Designing a minibinder against SecB

The target was the preprotein translocase subunit SecB from Bacteroidota.

Target sequence: MEGIQFSLKKINTEQFAIVEDVYNSQIEDINLEVHINFGTSSESSSIVSIIKFQFKQNDKFFLIIEVSCEFSVEKGKWNEFRKEGKLIIPQGFLAHLAMITVGTTRGVLHSKTTNTKFNNFILPTIDVTKIVTEDGKFDE

Starting binder: HDFKFMNDYKLVLNYSLVPNDDDDDDDDDEDWLYATGIGPNGEVLNLRMEIEEDETEEEARERAVRILREFFGDEEFTISFQ

Co-folded model of the target and the binder:
């Protein structure tokens, strides 16, 4: 989002786990379930973007990775998000933060799966703008 | 402090693995926590996860329990650690 000054301040791996017994290498098709969530803190003028990926077969995950990225937003711009006692954050900005978080998660997953048979499970490119389609509305 | 969250977004994709014939399956015994979950119908689940640098073993065991809870949903399970 052009004109919004922000900084990535924190990366956390919230979950990473392998449930090898669920995975059947003879089946090539896998469902990738993606969850995207956003949180805000007016106290710190911050947005956290949290993305969880679950690789699934037969409705059970065998590989789970969840990463959070915390972004601080310049305070003048933060105050522009305030409307009638709520925070309204443009959907394009949220999508941008989510894209950064997807890329971060791709790197974390690849590193965490080093020396496992899951190292070739690379997160695909995802058009987050088709998922994050509305402005974010948050309580202050 | 605590964050205020909106409703989450969910998407399900069909993922196709690019074949890799040269996987090295050496035992990865560095800093891994191993746990076995057993569900009410005798389902056996072998979980492994990396212990994070700033995480105590007790904190890692608590994280393992949360992951198994997510896997088993509302079902009861027992857990053992290696």
């Amino acid at each position: 989002m052009e004109g919004i000054q922000f900084s990535l301040k924190k990366i956390n791996t919230e979950q990473f786990a392998i449930v090898e017994d669920v995975y059947n290498s003879q089946i090539e098709d896998i469902n990738l379930e993606v969850h995207i969530n956003f949180g805000t803190s007016s106290e710190s003028s911050s947005i956290v973007s949290i993305i969880k990926f679950q690789f699934k077969q037969n409705d059970k995950f065998f590989l789970i990775i969840e990463v959070s990225c915390e972004f601080s937003v310049e305070k003048g711009k933060w105050n522009e998000f305030r409307k009638e006692g709520k925070l309204i954050i443009p959907q394009g900005f949220l999508a941008h933060l989510a894209m950064i978080t997807v890329g971060t998660t791709r790197g974390v997953l690849h590193s965490k799966t080093t020396n496992t048979k899951f190292n070739n499970f690379i997160l695909p490119t995802i058009d987050v703008t088709k998922i994050v389609t509305e402005d974010g509305k948050f309580d202050e | 402090h605590d964050f205020k969250f909106m409703n989450d977004y969910k998407l399900v994709l069909n993922y196709s693995l690019v074949p890799n014939d040269d996987d090295d399956d050496d035992d990865d015994d560095e800093d891994w926590l191993y746990a076995t979950g057993i569900g009410p119908n005798g389902e056996v689940l072998n979980l492994r996860m990396e212990i994070e640098e700033d995480e105590t073993e007790e904190e890692a065991r608590e994280r393992a329990v949360r992951i198994l809870r997510e896997f088993f949903g509302d079902e009861e399970f027992t857990i053992s650690f290696q």

Nothing here was measured: every structure and every effect on binding is a prediction.

The first trial changed the binder's Tyr9 to Lys, Leu11 to Pro and Asp23 to Glu, and the modelled interface deteriorated. The variant could not be placed reliably. Loop residues Tyr9 and Leu11 had made backbone hydrogen bonds to target Ile36 and Val34, with both side chains against target Ile131, while Asp23 had been free. Lysine suits such a greasy patch poorly and proline has no amide hydrogen, so either may have upset this pairing. The starting design remained the reference.

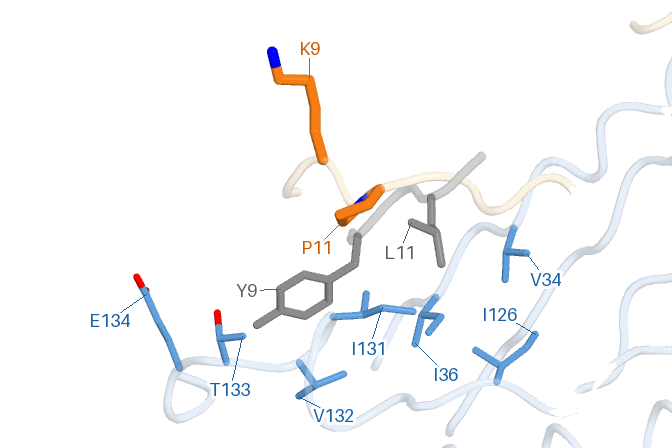
Tyr9 to Lys and Leu11 to Pro, overlaid on the earlier pose near target Val34, Ile36 and Ile131, with old side chains gray, new ones orange and target residues blue. Here and below, any dashes link polar atoms that lie close in one sampled model; the description keeps to bonds found in a majority of the models.

Trial 2 changed Leu13 to Arg, Arg63 to Asp and Phe71 to Gln. This design was predicted to bind better and became the reference. Arg13 kept the backbone bond to target Leu32, but its side chain left Leu32 and Ile126 for Pro124 and a hydrogen bond to the Thr125 backbone. On the binder's helix, Gln71 gave up target Val22, stayed against Lys60 and Phe61, and hydrogen-bonded to both. Position 63 remained peripheral. The new polar contacts plausibly helped, though no single change can be credited.

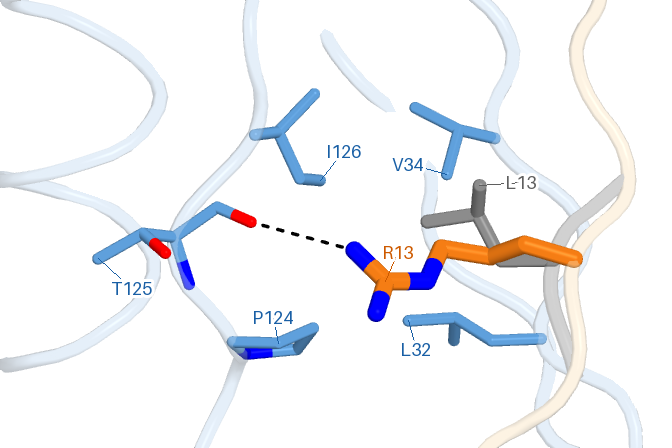
Leu13 to Arg, with target Leu32, Pro124, Thr125 and Ile126.

In trial 3, Lys4 to Arg, Asp23 to Glu and Gln71 to Arg made the design far less likely to bind, by the model, and no dependable pose emerged. Lys4 had bonded to the backbone of target Thr40 and Glu140. That change conserved charge, whereas Arg71 introduced a positive charge where glutamine had met target Lys60, making it the more natural suspect.

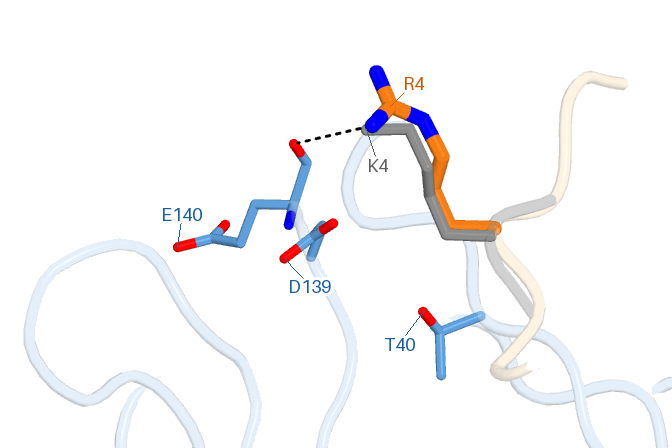
Lys4 to Arg, with target Thr40, Asp139 and Glu140.

Trial 4 combined Leu17 to Lys, Asp24 to Pro and Asp27 to Thr, leaving predicted binding essentially unchanged. Lys17 still lay against target Phe121 but lost Asn120, which gained a backbone pairing with binder Val18. The two aspartates had only grazed the target around Asn115 to Lys117, so little seemed to depend on them. The reference stood.

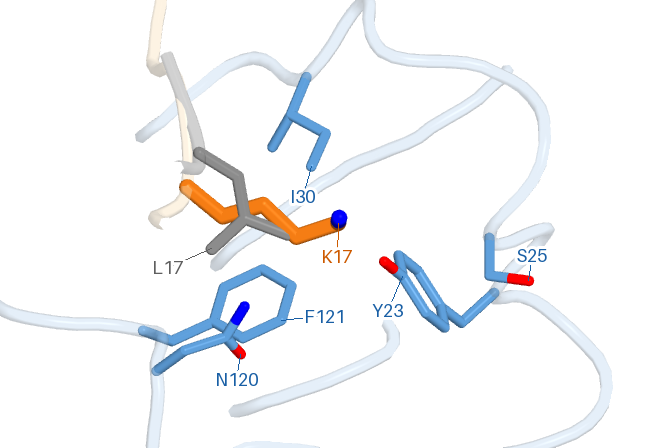
Leu17 to Lys, with target Asn120 and Phe121.

Phe3 to Ile, Phe5 to Leu, Leu47 to Ile and Gln71 to Ala, in trial 5, were predicted to impair binding severely. The model found no convincing placement. The two binder phenylalanines had covered the target surface around Gly39 and Val48, and Leu47 had rested on target Val19. Smaller side chains probably cannot fill the space over a glycine as rings do, although the loss of the glutamine at 71 could also have mattered.

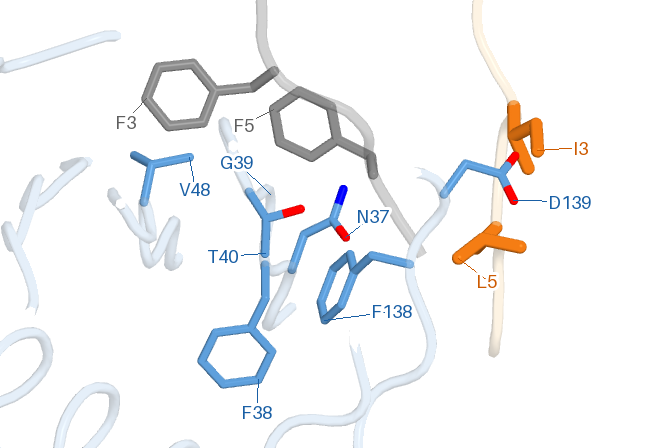
Phe3 to Ile and Phe5 to Leu, overlaid on the earlier pose near target Phe38, Gly39 and Val48.

With Asn14 to Val and Glu52 to Met, trial 6 was inferior by the score, and its position on the target was uncertain. Asn14 had only skimmed target Ile30 and Asn31, and Glu52 had leaned on target Thr13. Both changes made polar loop positions hydrophobic, but such light contacts do not explain the result.

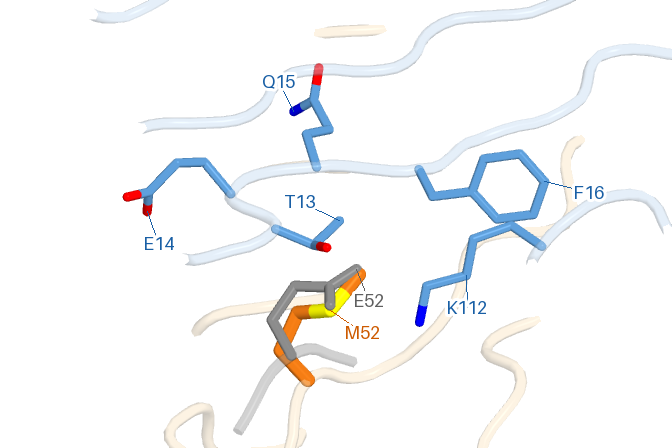
Glu52 to Met, with target Thr13, Glu14 and Lys112.

Trial 7 changed Phe3 to Trp and Glu52 to Gln. The modelled interface improved, and both were carried forward. Trp3 met the same target residues as the phenylalanine, Gly39 to Ser41, Ser46 to Val48 and Glu70, and Gln52 stayed on Thr13. Binder Lys4 lost its bond to target Glu140. The larger ring may have covered its site more fully, or removing a charge near target Glu14 may have helped; the trial could not separate the two.

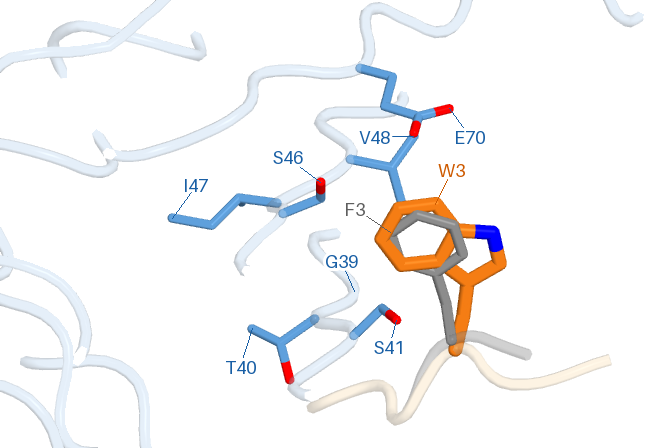
Phe3 to Trp, with target Gly39, Thr40, Ser41, Ser46 and Val48.

Trial 8 brought Leu11 to Pro, Leu45 to Met and Asn46 to Gln, and the design was predicted to bind much worse, without a trustworthy pose. Leu11 had paired with target Val34. On the binder's second strand, Leu45 had touched target Val19 and Lys60, and Asn46 had hydrogen-bonded to Asp21. Disturbing the loop and the strand together may have left too little to hold the binder in place.

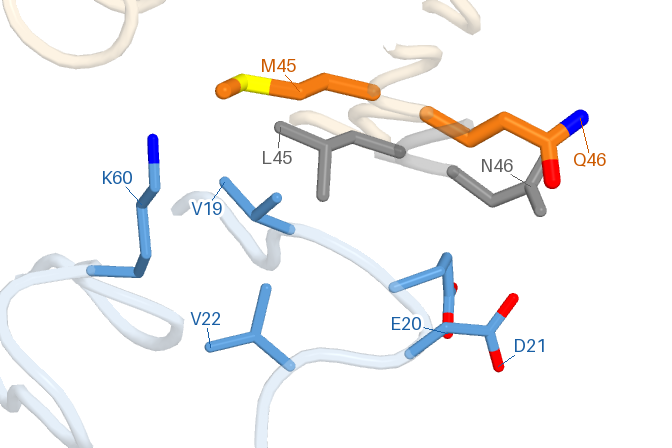
Asn46 to Gln and Leu45 to Met, with target Val19, Asp21 and Lys60.

Trial 9 changed Leu11 to Pro, Val12 to Arg, Arg66 to Asn and Asp74 to Thr. It was far superior by the score and became the reference. The binder settled differently: Pro11 no longer touched target Val34 or Ile131, and position 12 moved from target Glu33 to Glu14. In this arrangement binder Arg13 formed a salt bridge with Glu14, Tyr15 hydrogen-bonded to it, and Tyr9 lay on target Asn37 and Ile50. Binder Asp2 gained hydrogen bonds around target Ser41 to Glu43, while positions 66 and 74 stayed clear of the interface.

Proline had appeared in two inferior variants, so it was evidently not sufficient alone. It may have disfavored the old backbone pairing while Arg12 drew the loop toward an acidic alternative.

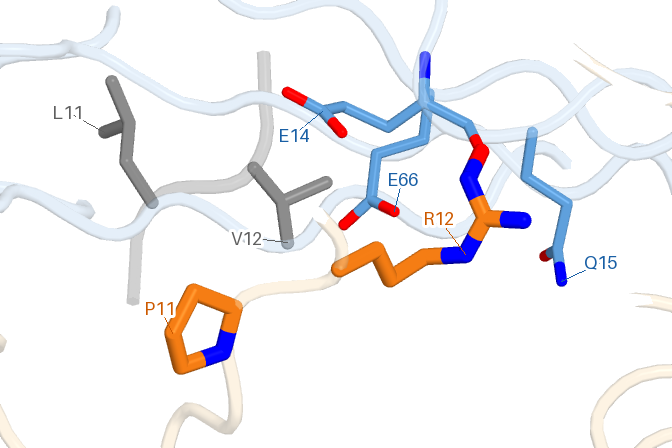
Val12 to Arg and Leu11 to Pro, with the old binder overlaid on the new pose near target Glu14, Gln15 and Glu66.

Met6 to Leu and Thr78 to Glu, in trial 10, left the modelled interface about as good as before and were not adopted. Leu6 preserved the backbone bond to target Phe38 and the contacts with Phe38 and Phe138, losing only Gly136. Either hydrophobic side chain appeared to suit these rings. Position 78 did not engage the target.

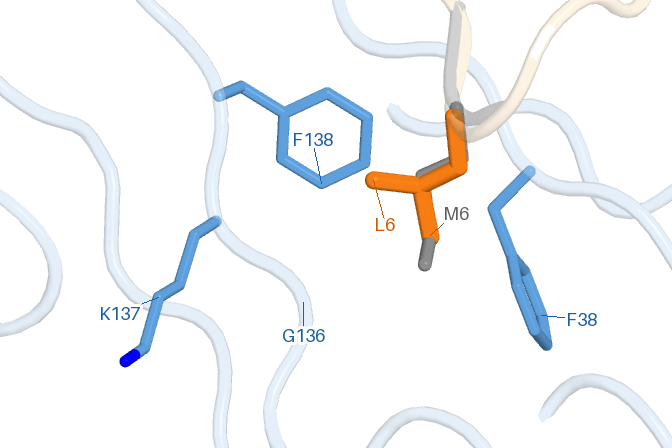
Met6 to Leu, with target Phe38, Gly136 and Phe138.

In trial 11, Arg12 to Leu and Arg13 to Phe made the modelled interface deteriorate sharply. Both arginines had been against target Glu14. Without them the loop moved, Leu12 pairing with target Val34 and touching Ile131, and Phe13 lying on Glu33. Binder Asp2 also lost its bonds near target Ser42. This return toward the earlier site suggested that the positive charges helped hold the loop at Glu14.

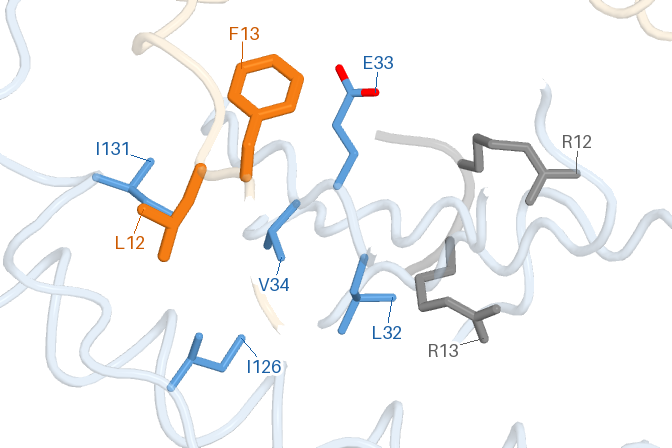
Arg12 to Leu and Arg13 to Phe, with the old binder overlaid on the new pose near target Glu33, Val34 and Ile131.

Trial 12 paired His1 to Gln with Met6 to Leu, and predicted binding held level. The terminal histidine had merely brushed target Glu43, and glutamine made no lasting contact. Leu6 again stayed with target Phe38 and Phe138. Binder Lys4 picked up a bond to the target Asp139 backbone without evident benefit, and the reference was retained.

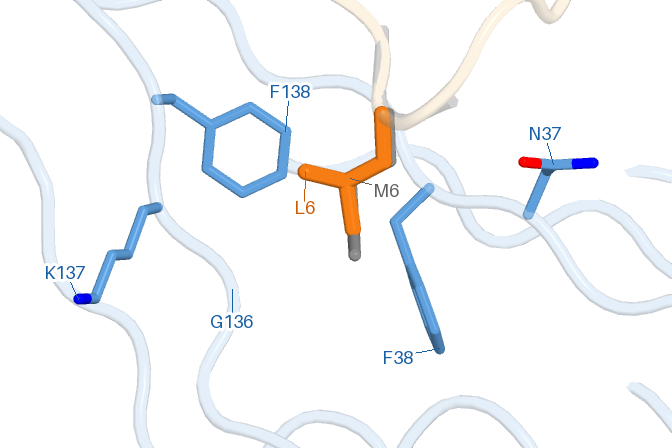
Met6 to Leu, with target Asn37, Phe38 and Phe138.

Asn20 to Gln, Leu47 to Ala and Glu70 to Gln made trial 13 less likely to bind, by the model. Position 20 was out of contact either way. Binder Gln70 stayed on target Phe61 and removed a like-charge approach to target Glu33, which would ordinarily be welcome. Ala47, however, scarcely reached target Val19, so the lost leucine packing was the likelier cause.

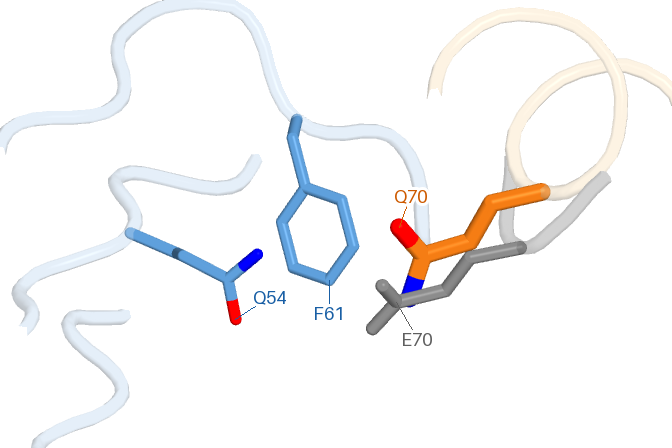
Glu70 to Gln, with target Gln54 and Phe61.

Trial 14 changed Lys4 to Arg, Asn46 to Leu, Gln52 to Gly and Gln71 to Arg, which together were predicted to impair binding greatly. Arg4 kept the backbone bond to target Thr40 and added contact with Asp139. Leu46 traded the hydrogen bonds to target Asp21 for backbone pairing with Glu20, Gly52 lost Thr13, and Arg71 put its charge close to Lys60. Binder Asp2 also let go of target Ser41. The repulsion fitted the suspicion from trial 3, but any of these losses could have contributed.

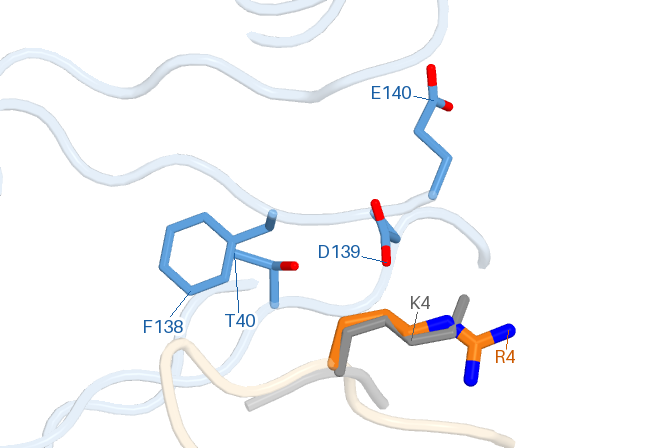
Lys4 to Arg, with target Thr40, Asp139 and Glu140.

With Met6 to Leu, Asp8 to Leu and Tyr9 to Lys, trial 15 was predicted to bind worse. Leu6 kept the methionine's contacts, and position 8 remained free. Lys9 abandoned target Asn37 and Ile50 for a salt bridge with Glu66, at the price of approaching target Lys52, and binder Arg12 came off target Glu14. The salt bridge apparently did not make up for the ring.

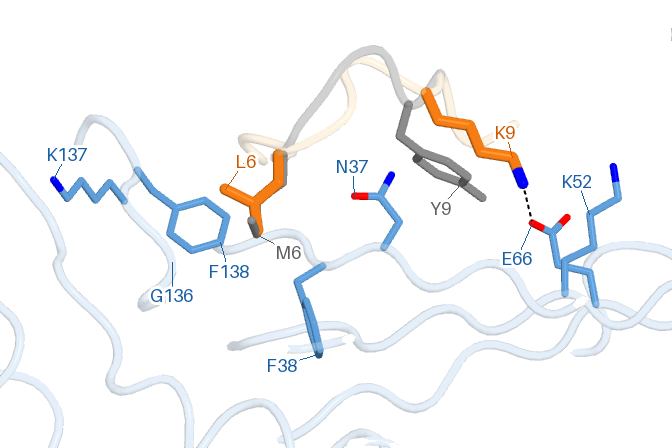
Met6 to Leu and Tyr9 to Lys, with target Phe38, Lys52 and Glu66.

Trial 16 introduced Tyr9 to Leu, Arg12 to Lys, Glu50 to Leu and Gln52 to Tyr, and was markedly inferior by the score. The binder rearranged, with Leu9 going to the old site at target Ile36, Ile131 and Val132, and Lys12 leaving Glu14. Leu50 kept its backbone bond to target Phe16 but could not reproduce the salt bridge with Lys112. Tyr52 remained on target Thr13. Positive charge at 12 was thus not enough to hold the loop, at least alongside these other changes.

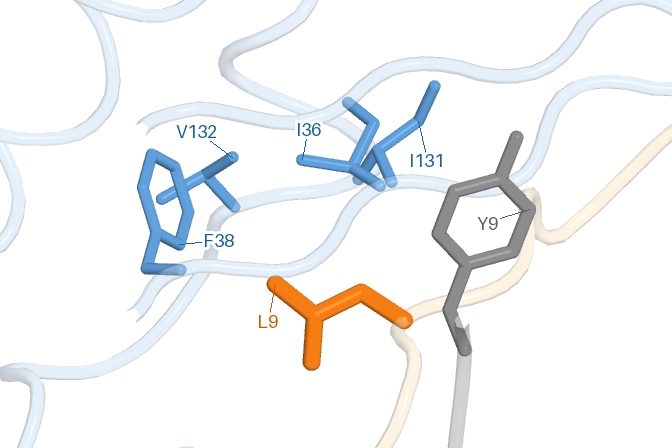
Tyr9 to Leu, with the old binder overlaid on the new pose near target Ile36, Ile131 and Val132.

Asp2 to Glu, Met6 to Leu, Leu45 to Ala and Met49 to Leu, in trial 17, made no clear difference to predicted binding and were not kept. Glu2 lost the hydrogen bonds around target Ser41, Leu6 behaved as before, and both Ala45 and Leu47 largely came away from target Val19. Leu49 added target Gln15 to its contact with Ala17. Binder Asn46 switched its bonding from target Asp21 to Glu20, which also gained a salt bridge with binder Arg48. Gains may have offset losses, but neither the Asp2 bonds nor close contact with Val19 looked indispensable, which left trial 13 less well explained.

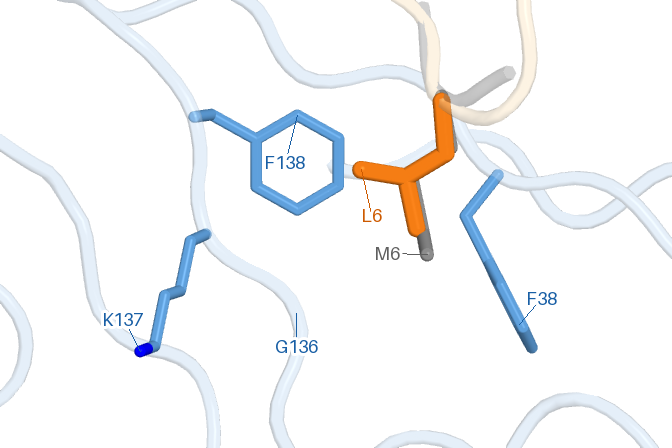
Met6 to Leu, with target Phe38, Lys137 and Phe138.

Trial 18 changed His1 to Gln, Met6 to Leu and Asp21 to Ala. The design was about equally likely to bind, by the model, so the reference stayed. Gln1 only skimmed target Ser41 and Glu43, Leu6 sat on target Phe38 and Phe138, and binder position 21 touched nothing consistently.

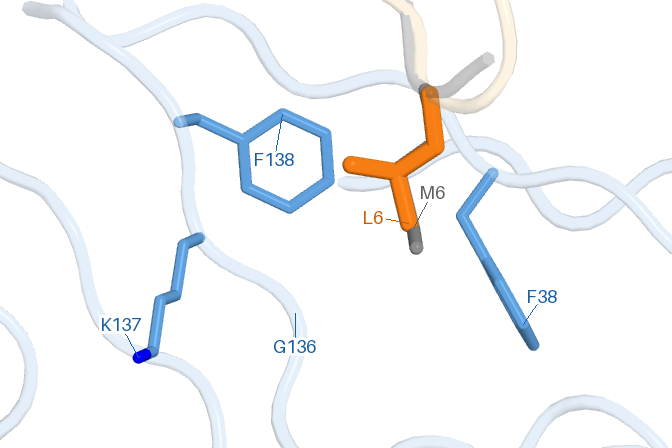
Met6 to Leu, with target Phe38, Gly136 and Phe138.

In trial 19, Ile67 to Arg and Gln71 to Phe were predicted to make binding far worse, and the model could not settle on a placement. Ile67 had nestled against target Gln15, Phe61 and Ile64, a largely hydrophobic spot ill suited to arginine. Phenylalanine at 71 had been compatible with a pose in the starting design, so Arg67 seemed the likelier problem, although Phe71 also lacked the glutamine's polar side chain.

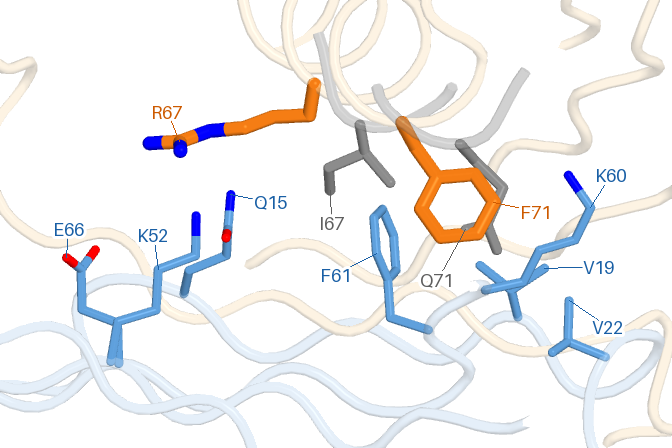
Gln71 to Phe and Ile67 to Arg, overlaid on the earlier pose near target Gln15, Lys60 and Phe61.

The best design overall was that of trial 9, which also carried the changes from trials 2 and 7. It had a confidently modelled interface and was predicted to bind far better than the start.

Final binder: HDWKFMNDYKPRRNYSLVPNDDDDDDDDDEDWLYATGIGPNGEVLNLRMEIQEDETEEEAREDAVNILREQFGTEEFTISFQ

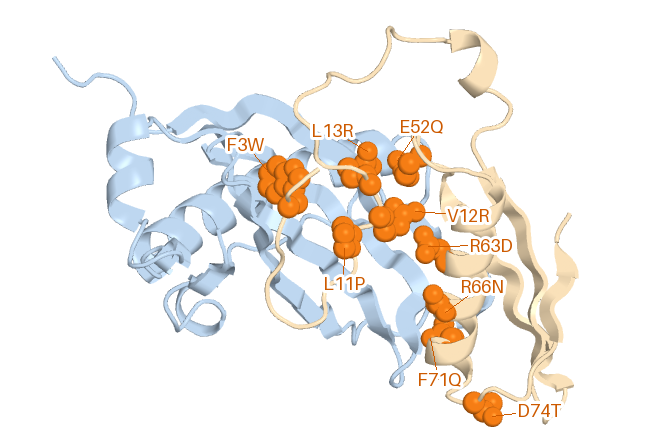
The whole final complex, with the target pale blue, the binder pale orange and side chains that differ from the start as orange spheres.

The predictions favor a binder that holds SecB with its N-terminal loop, a strand and a helix, though changes came in groups and individual preferences are inferred. The loop should pair its backbone with target Phe38 and Thr40, set aromatic rings at positions 3 and 5 over target Gly39 and Val48, and offer methionine or leucine at 6 to target Phe38 and Phe138. Further along, the favored combination is Tyr9 on target Ile50, proline at 11, and Arg12, Arg13 and Tyr15 around target Glu14.

The strand should pair through positions 48 and 50 with target Ile18 and Phe16, with an acidic residue at 50 for target Lys112 and, less certainly, leucine at 47. On the helix, the predictions favor a hydrophobic residue at 67 against target Phe61 and Ile64, and glutamine at 71 for the backbone near target Lys60. They argue against smaller side chains at 3 and 5, lysine at 9, hydrophobic replacements at 12 and 13, and arginine at 67 or 71.